# Side-chain swaps in a nanobody against the Fido domain of Fic

The target was the Fido domain of the protein adenylyltransferase Fic from Drosophila erecta: ITIKDILELHRRVMGHVDPIEGGEFRRNQVYVGGHIPPGPGDLALLMQRFERWLNSEHISTLHPVNYAALAHYKLVHIHPFIDGNGRTSRLLMNTLLMRAGYPPVIIPKQQRSKYYHFLKLANEGDIRPFVRFIAD

The starting binder was a nanobody of 118 residues: QVQLVESGGGLVQAGGSLRLSCVVSGSDFDLYGKGWYRQAPGKQRELVAAILTDGKTFYVDSVKGRFTISKDNAKKTVYLQMNSLKPEDTADYFCNLRHKYDGDDRVWGQGTQVTVSS

Computed backbone of the complex, before any changes:
Amino acid sequence: ITIKDILELHRRVMGHVDPIEGGEFRRNQVYVGGHIPPGPGDLALLMQRFERWLNSEHISTLHPVNYAALAHYKLVHIHPFIDGNGRTSRLLMNTLLMRAGYPPVIIPKQQRSKYYHFLKLANEGDIRPFVRFIAD
Amino acid sequence: QVQLVESGGGLVQAGGSLRLSCVVSGSDFDLYGKGWYRQAPGKQRELVAAILTDGKTFYVDSVKGRFTISKDNAKKTVYLQMNSLKPEDTADYFCNLRHKYDGDDRVWGQGTQVTVSS
Repeated sequence: ITIKDILELHRRVMGHVDPIEGGEFRRNQVYVGGHIPPGPGDLALLMQRFERWLNSEHISTLHPVNYAALAHYKLVHIHPFIDGNGRTSRLLMNTLLMRAGYPPVIIPKQQRSKYYHFLKLANEGDIRPFVRFIAD
Repeated sequence: QVQLVESGGGLVQAGGSLRLSCVVSGSDFDLYGKGWYRQAPGKQRELVAAILTDGKTFYVDSVKGRFTISKDNAKKTVYLQMNSLKPEDTADYFCNLRHKYDGDDRVWGQGTQVTVSS
């Protein structure tokens, strides 16, 4: 998985909603409810580090579900796009799950509060509830 | 569902003040970060100020010391107090809610126009 592949996933996520923003890193500072993401000047380096992690030999020691969940979390935390970061992160996660022989995960509307809660725990250092939620 | 209604925009002379309001309905107000963005003609929408779920505030450098974001939990309202306004502050101002971790739920109001005359 390369940065180019991630940009293509984002382009596909944004294609019919906001095609001008698809496939490009944001150029402006943004916020999310729990933190201030990196400034736009840092995105290239952070995404290069993420790409290296995605393809590192360390990932072979991870259960495929753990790997996919971590990839989702890391991407959404960097927040490289002006919009579509959550959808792109979920699409990346599902791509990794399917490559490992698992079915894709869909998060229904009524389970979104649990999804967000488990992401909060992952950000605080405990990814196990999020991994368990995805495995279900 | 979540709805945002902005108000308080208008025409003001340079050096003047305005207070923008954004009333939020249909949500657990405390679960979201709250933010104000602005969009000047020919530019991308840019962040102005945010108040995070833990209460911490953030301001972009161009407005530090002049703008103050605040909230009233009982009224589910977000405010932007804008002082010492400059012509370069002229823009459409948008209220926004962001969940702690999800970048996709970008709930926006319709915007309120602020025009600062020289």

The site combined loops and helices. In the starting model, target Y31 lay against binder Y37, L47, A50 and N96, while binder T53 and H99 made backbone hydrogen bonds with target G33. The nanobody's CDR3 reached across to target H79, I82, D83, R87 and R90, and to the helix carrying target Y116.

All structures and outcomes here were computed, and none was tested by experiment. Numbering runs sequentially along each chain and follows no antibody scheme. Every swap was in the binder, and each mutant was compared with its parent, the best design up to that point.

## R98K and D102E

The predicted affinity conferred by R98K and D102E exceeded that of the starting nanobody. In CDR3, K98 still lay against target Y31 and V32, though it lacked the arginine's hydrogen bond to target H79. D102 had been bonded to target Y116, whereas E102 settled against target V32 and V76 and hydrogen-bonded to target H35 and H77.

The extra methylene plausibly brought the carboxylate within reach of the histidines, but the two swaps came together and neither can take the credit alone. Both were carried forward.

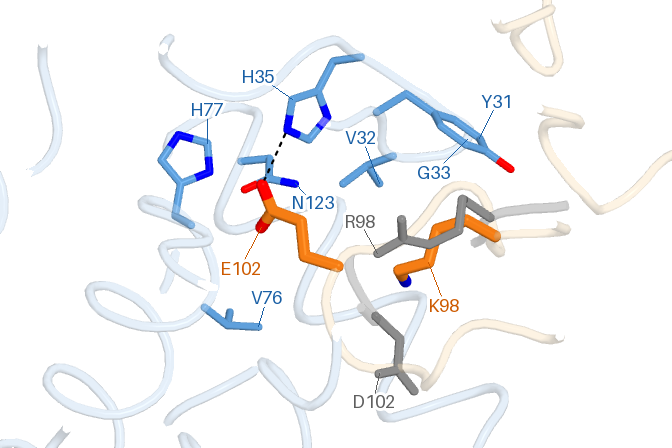
D102E and R98K, with old side chains in gray, new ones in orange and target residues, including Y31, V32, H35 and H77, in blue. Here and below, any dashes link polar atoms that lie close in one sampled model; the text goes by what most predictions agree on, which may be fewer bonds.

## G33S, F58D and E102P

Following G33S, F58D and E102P, modelled affinity fell sharply relative to the parent. No reliable binding arrangement emerged, so only the old contacts offer clues. Binder G33 in CDR1 had made a backbone hydrogen bond to target Y31, and F58 in CDR2 had covered target Q29 and I36. Aspartate would replace that aromatic cover with a charge, while proline at 102 could not bond to the histidines as glutamate had. Any of the three might have been responsible, and the parent was kept.

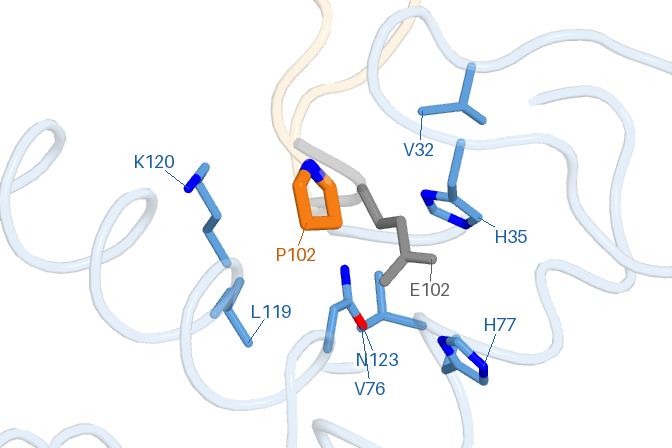
E102P, shown with target V32, H35, V76 and H77.

## G103A and D105Y

Introduced into the parent, G103A and D105Y produced a loss in predicted binding. In CDR3, G103 had made a backbone hydrogen bond to target R90, whereas alanine touched target N85 instead. D105 had formed a salt bridge with target R87, despite sitting near the like charge of target D83. Tyrosine gave up that bridge for packing and hydrogen bonds with target Y31 and D83. The new contacts may not have made up for those lost with the two arginines. Neither swap was retained.

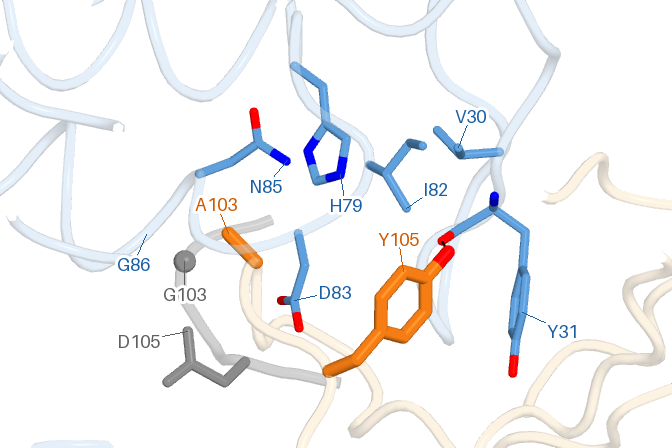
G103A and D105Y, shown with target Y31, D83 and N85.

## Y101R

Under Y101R, predicted binding was greatly improved. The CDR3 tyrosine had rested on target Y116 and K120, and arginine kept only the Y116 contact. Nearby, binder K98 gained a main-chain hydrogen bond with target G33.

These small changes do not readily explain so large an effect. A flexible side chain may have let the loop settle better than the rigid ring had. Since the swap was made alone, the gain belonged to it, and this mutant became the parent.

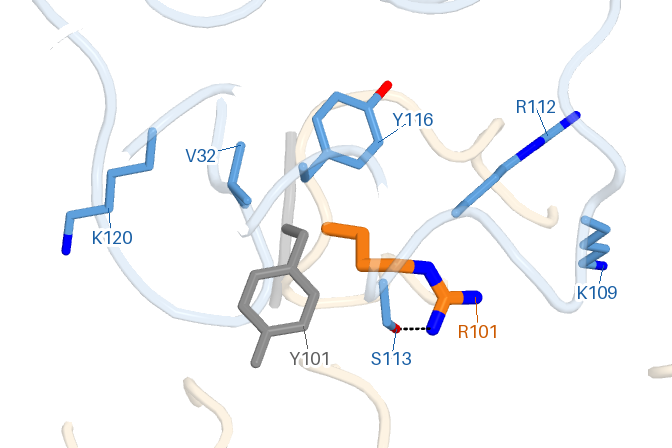
Y101R, shown with target R112, S113, Y116 and K120.

## G35E

Following G35E, the complex was predicted to be far less stable, and the nanobody could not be placed with confidence. Binder G35 in CDR1 had hydrogen-bonded through its backbone to target Y31. Glycine probably left room for that tyrosine, whereas glutamate would bring both bulk and charge into a closely packed spot. The swap was dropped.

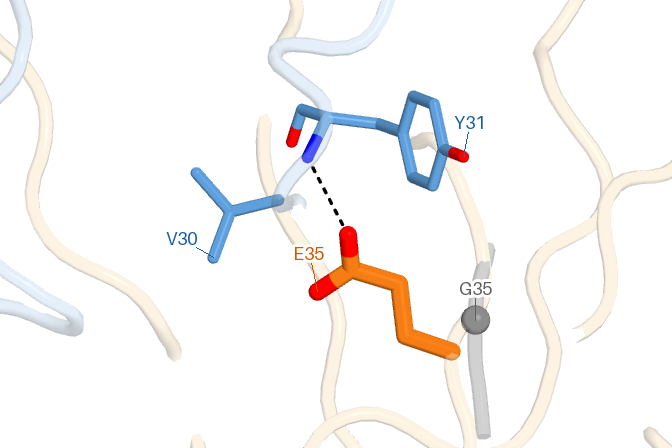
G35E, shown with target V30 and Y31.

## K98Q and R101L

The computed outcome for K98Q and R101L, set against the parent, was a large loss. Q98 stayed against target Y31 and V32, but the backbone hydrogen bonds that K98 had made to target Y31 and G33 were gone. L101 left target Y116 for target L119 and K120. Each swap also removed a positive charge from CDR3. The loop may have been less well seated, though the two contributions could not be separated. The parent stood.

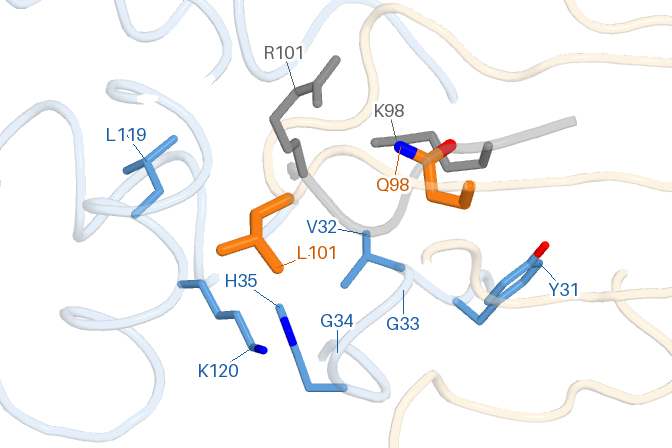
R101L and K98Q, shown with target Y31, V32, G33, L119 and K120.

## G35D and L97G

The affinity predicted with G35D and L97G trailed far behind the parent's, and no credible complex was found. Aspartate, like glutamate before it, put an acid where binder G35 had met target Y31. L97 in CDR3 had only grazed that tyrosine, but replacing it with glycine could have loosened the base of the loop. The result was consistent with crowding at binder position 35 without proving it, and both swaps were discarded.

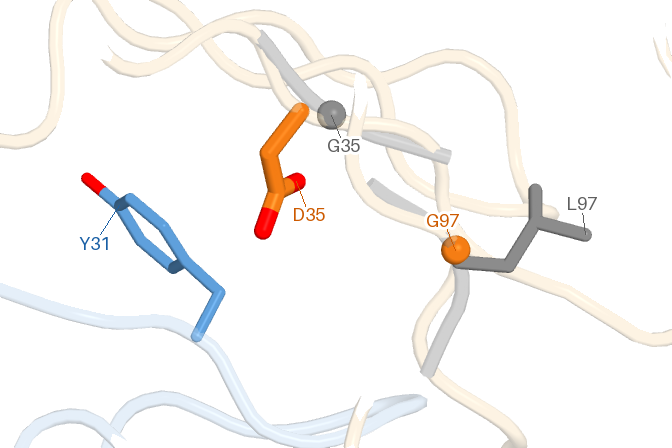
G35D and L97G, shown with target Y31.

## R106K

After R106K, expected affinity dropped steeply from that of the parent, leaving no dependable model of the complex. R106 in CDR3 had hydrogen-bonded to target H79 and to the backbones of target Y31 and I82, while lying against target D83. Lysine preserved the charge, so charge alone was evidently insufficient. Its single amino group probably could not span the partners reached by the broad guanidinium. The parent was unchanged.

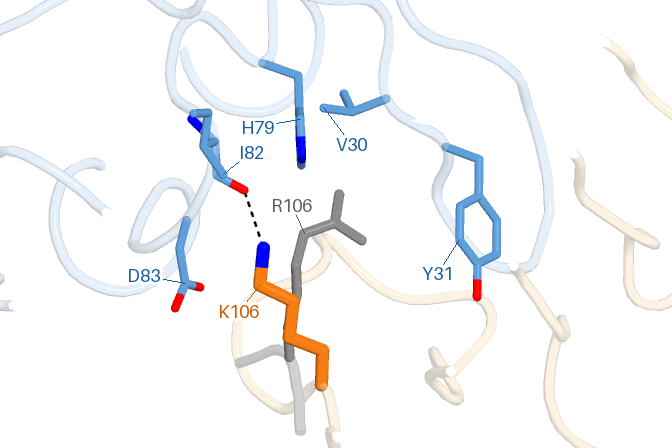
R106K, shown with target Y31, H79, I82 and D83.

## K100R, G103I and R106N

Together, K100R, G103I and R106N produced a gain in modelled binding over the parent. Of these CDR3 residues, R100 lay against target G33 just as lysine had. I103 kept the backbone hydrogen bond to target R90 and lost the one to target Y116, but added packing against target V76, Y115 and Y116. N106 gave up target Y31 and H79, held on to the backbone of target I82, and gained a side-chain hydrogen bond to target D83. Meanwhile, binder E102 traded its hydrogen bond to target H35 for one to target Y116.

Filling a hydrophobic patch with isoleucine is an attractive explanation, but no mutant isolated it. All three swaps passed into the new parent.

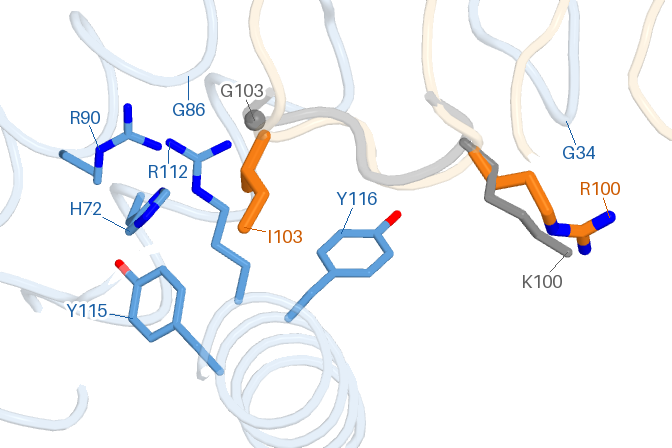
G103I and K100R, shown with target G34, R90, Y115 and Y116.

## G35I, A50P and D105E

Under G35I, A50P and D105E, computed binding was severely impaired, and the binder's position became uncertain. Binder G35 and A50, the latter in CDR2, had both contacted target Y31. Isoleucine could have crowded that ring, and proline could have distorted the strand beside it. E105 retained the charge needed to pair with target R87, but at a longer reach. Earlier results cast suspicion on position 35, although the cause remained unresolved. None of these swaps was kept.

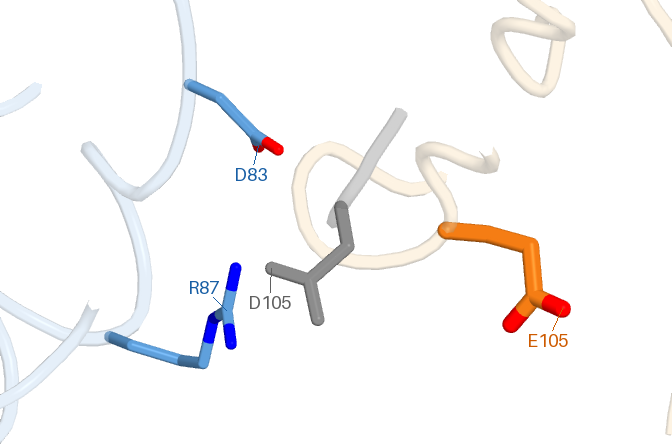
D105E, shown with target D83 and R87.

## L52M and N96Q

With L52M and N96Q, the complex was expected to be much less stable, and no trustworthy structure was obtained. L52 in CDR2 had lain against target G33 and H35. N96 in CDR3 had held target Y31 through packing and through both backbone and side-chain hydrogen bonds. The swaps were chemically mild, but each lengthened a side chain, which a snug fit around this target loop may not have allowed. The parent was retained.

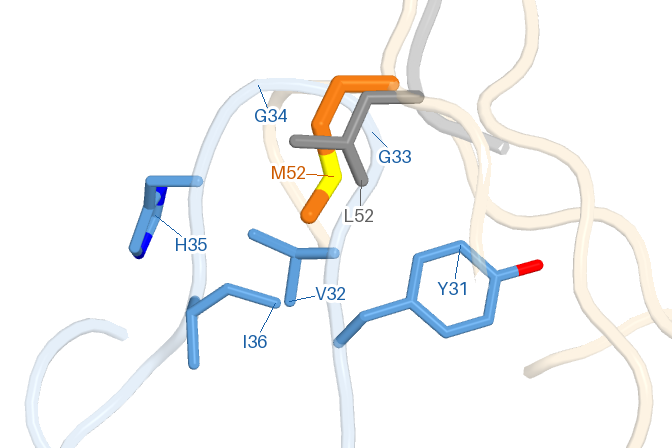
L52M, shown with target Y31, G33, H35 and I36.

## N106L

The predicted outcome for N106L was a heavy loss against the parent. Leucine kept the backbone hydrogen bond to target D83, but lost asparagine's side-chain bonds to that aspartate and to the backbone of target I82. Binder K98 also lost its hydrogen bond to target Y31, and new contacts elsewhere did not compensate. Because leucine and asparagine are similar in size, the missing polar group was the likely cause. N106 stayed.

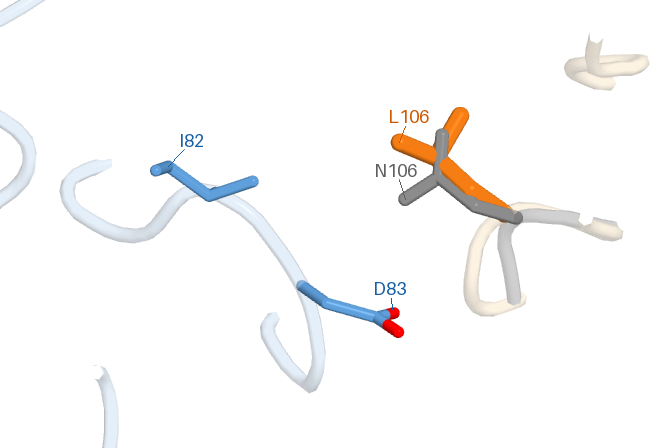
N106L, shown with target I82 and D83.

## L52I

The modelled affinity conferred by L52I roughly equalled the parent's. Isoleucine met target G33 and H35 as leucine had. Binder R100 gained a contact with target G34, while a few others lapsed, including that of binder F58 with target I36. This CDR2 position apparently tolerated different branching in a hydrophobic side chain of the same size. With no clear gain, L52 remained.

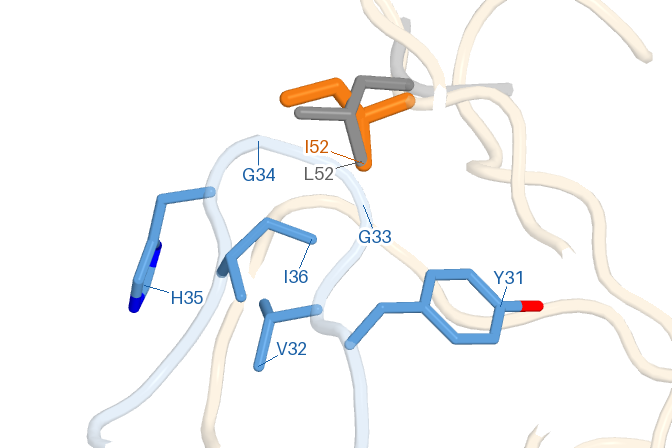
L52I, shown with target G33, G34, H35 and I36.

## G33T

Following G33T, predicted affinity decreased greatly, and no convincing bound arrangement was found. Binder G33 had offered a backbone hydrogen bond to target Y31. A branched side chain may have obstructed that approach or disfavored a CDR1 conformation open to glycine. This time the position was changed alone, so the loss could be assigned to it. The glycine was kept.

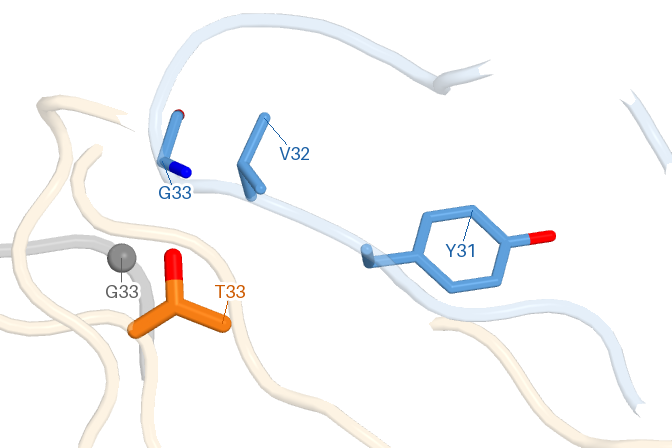
Binder G33T, shown with target Y31, V32 and G33.

## G33R and D104Y

Placed in the parent, G33R and D104Y produced a large loss in computed binding. The nanobody shifted on the target. Binder R33 lacked glycine's bond to target Y31 and only brushed target I36. In CDR3, D104 had scarcely reached target R112, whereas Y104 lay against target Y73, K74 and H77 and bonded to the backbone of that lysine.

However, binder G35 and Y37 lost their hold on target Y31, and binder Q44 lost its bond to target E24. The new aromatic contacts apparently could not offset the disruption of the old interface, and the parent stood.

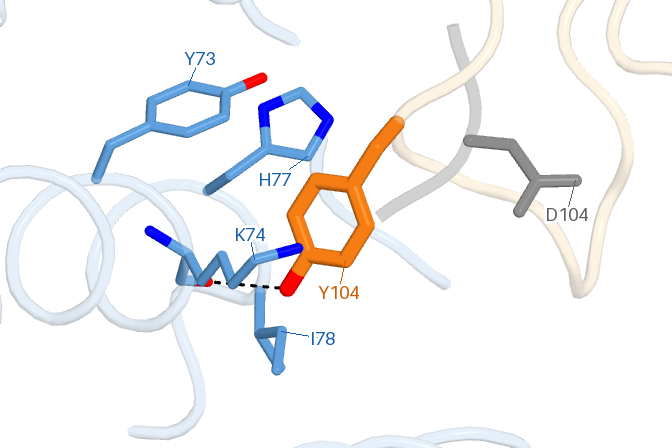
D104Y, with the old binder laid onto the new pose, shown with target Y73, K74, H77 and I78.

## G33Y and R101W

Under G33Y and R101W, predicted binding was badly impaired, and the complex could not be modelled reliably. Tyrosine put a large ring at binder position 33, where threonine alone had already been costly. In this parent, R101 had run along target R112, S113 and Y116 and hydrogen-bonded to the serine, despite the neighboring positive charge. A rigid indole might not have reproduced that fit, but the glycine swap could have sufficed to explain the loss. Neither swap was adopted.

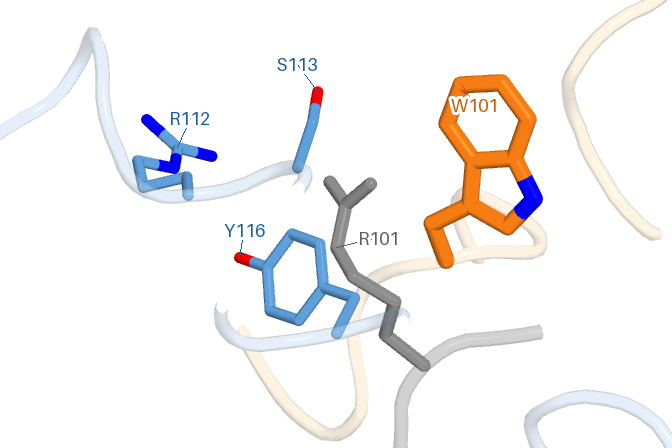
R101W, shown with target R112, S113 and Y116.

## The resulting design and what the target favored

The best design was the mutant that added K100R, G103I and R106N to the earlier R98K, D102E and Y101R: QVQLVESGGGLVQAGGSLRLSCVVSGSDFDLYGKGWYRQAPGKQRELVAAILTDGKTFYVDSVKGRFTISKDNAKKTVYLQMNSLKPEDTADYFCNLKHRREIDDNVWGQGTQVTVSS

All of these swaps lay in CDR3. The design was predicted to bind far better than the starting nanobody, and its interface was modelled with confidence.

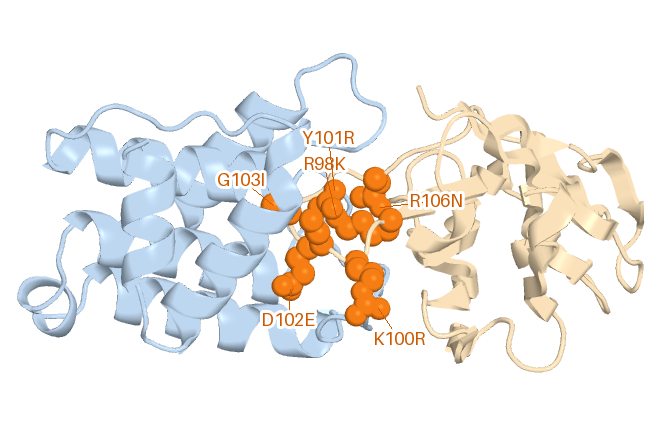
The whole final complex, with the target in pale blue, the binder in pale orange and the side chains that differ from the start as orange spheres.

The predictions favored a close fit around target Y31, supplied by binder G33, G35, Y37, L47, A50, N96 and K98. Beside it, binder T53, K98 and H99 made backbone hydrogen bonds with target G33, and either leucine or isoleucine served at binder position 52.

In CDR3, they favored arginine over tyrosine at 101, against the helix bearing target Y116. The best combination also had a glutamate at 102 reaching target H77, a hydrophobic isoleucine at 103 against target V76, Y115 and Y116, and an aspartate at 105 paired with target R87, although these positions were never varied alone. Binder position 106 appeared to need a polar group able to bond to the backbone of target I82, as arginine and asparagine did.

The predictions argued against adding a side chain at binder position 33 or 35, against lysine or leucine at 106, and against gaining new contacts at the expense of the fit around target Y31.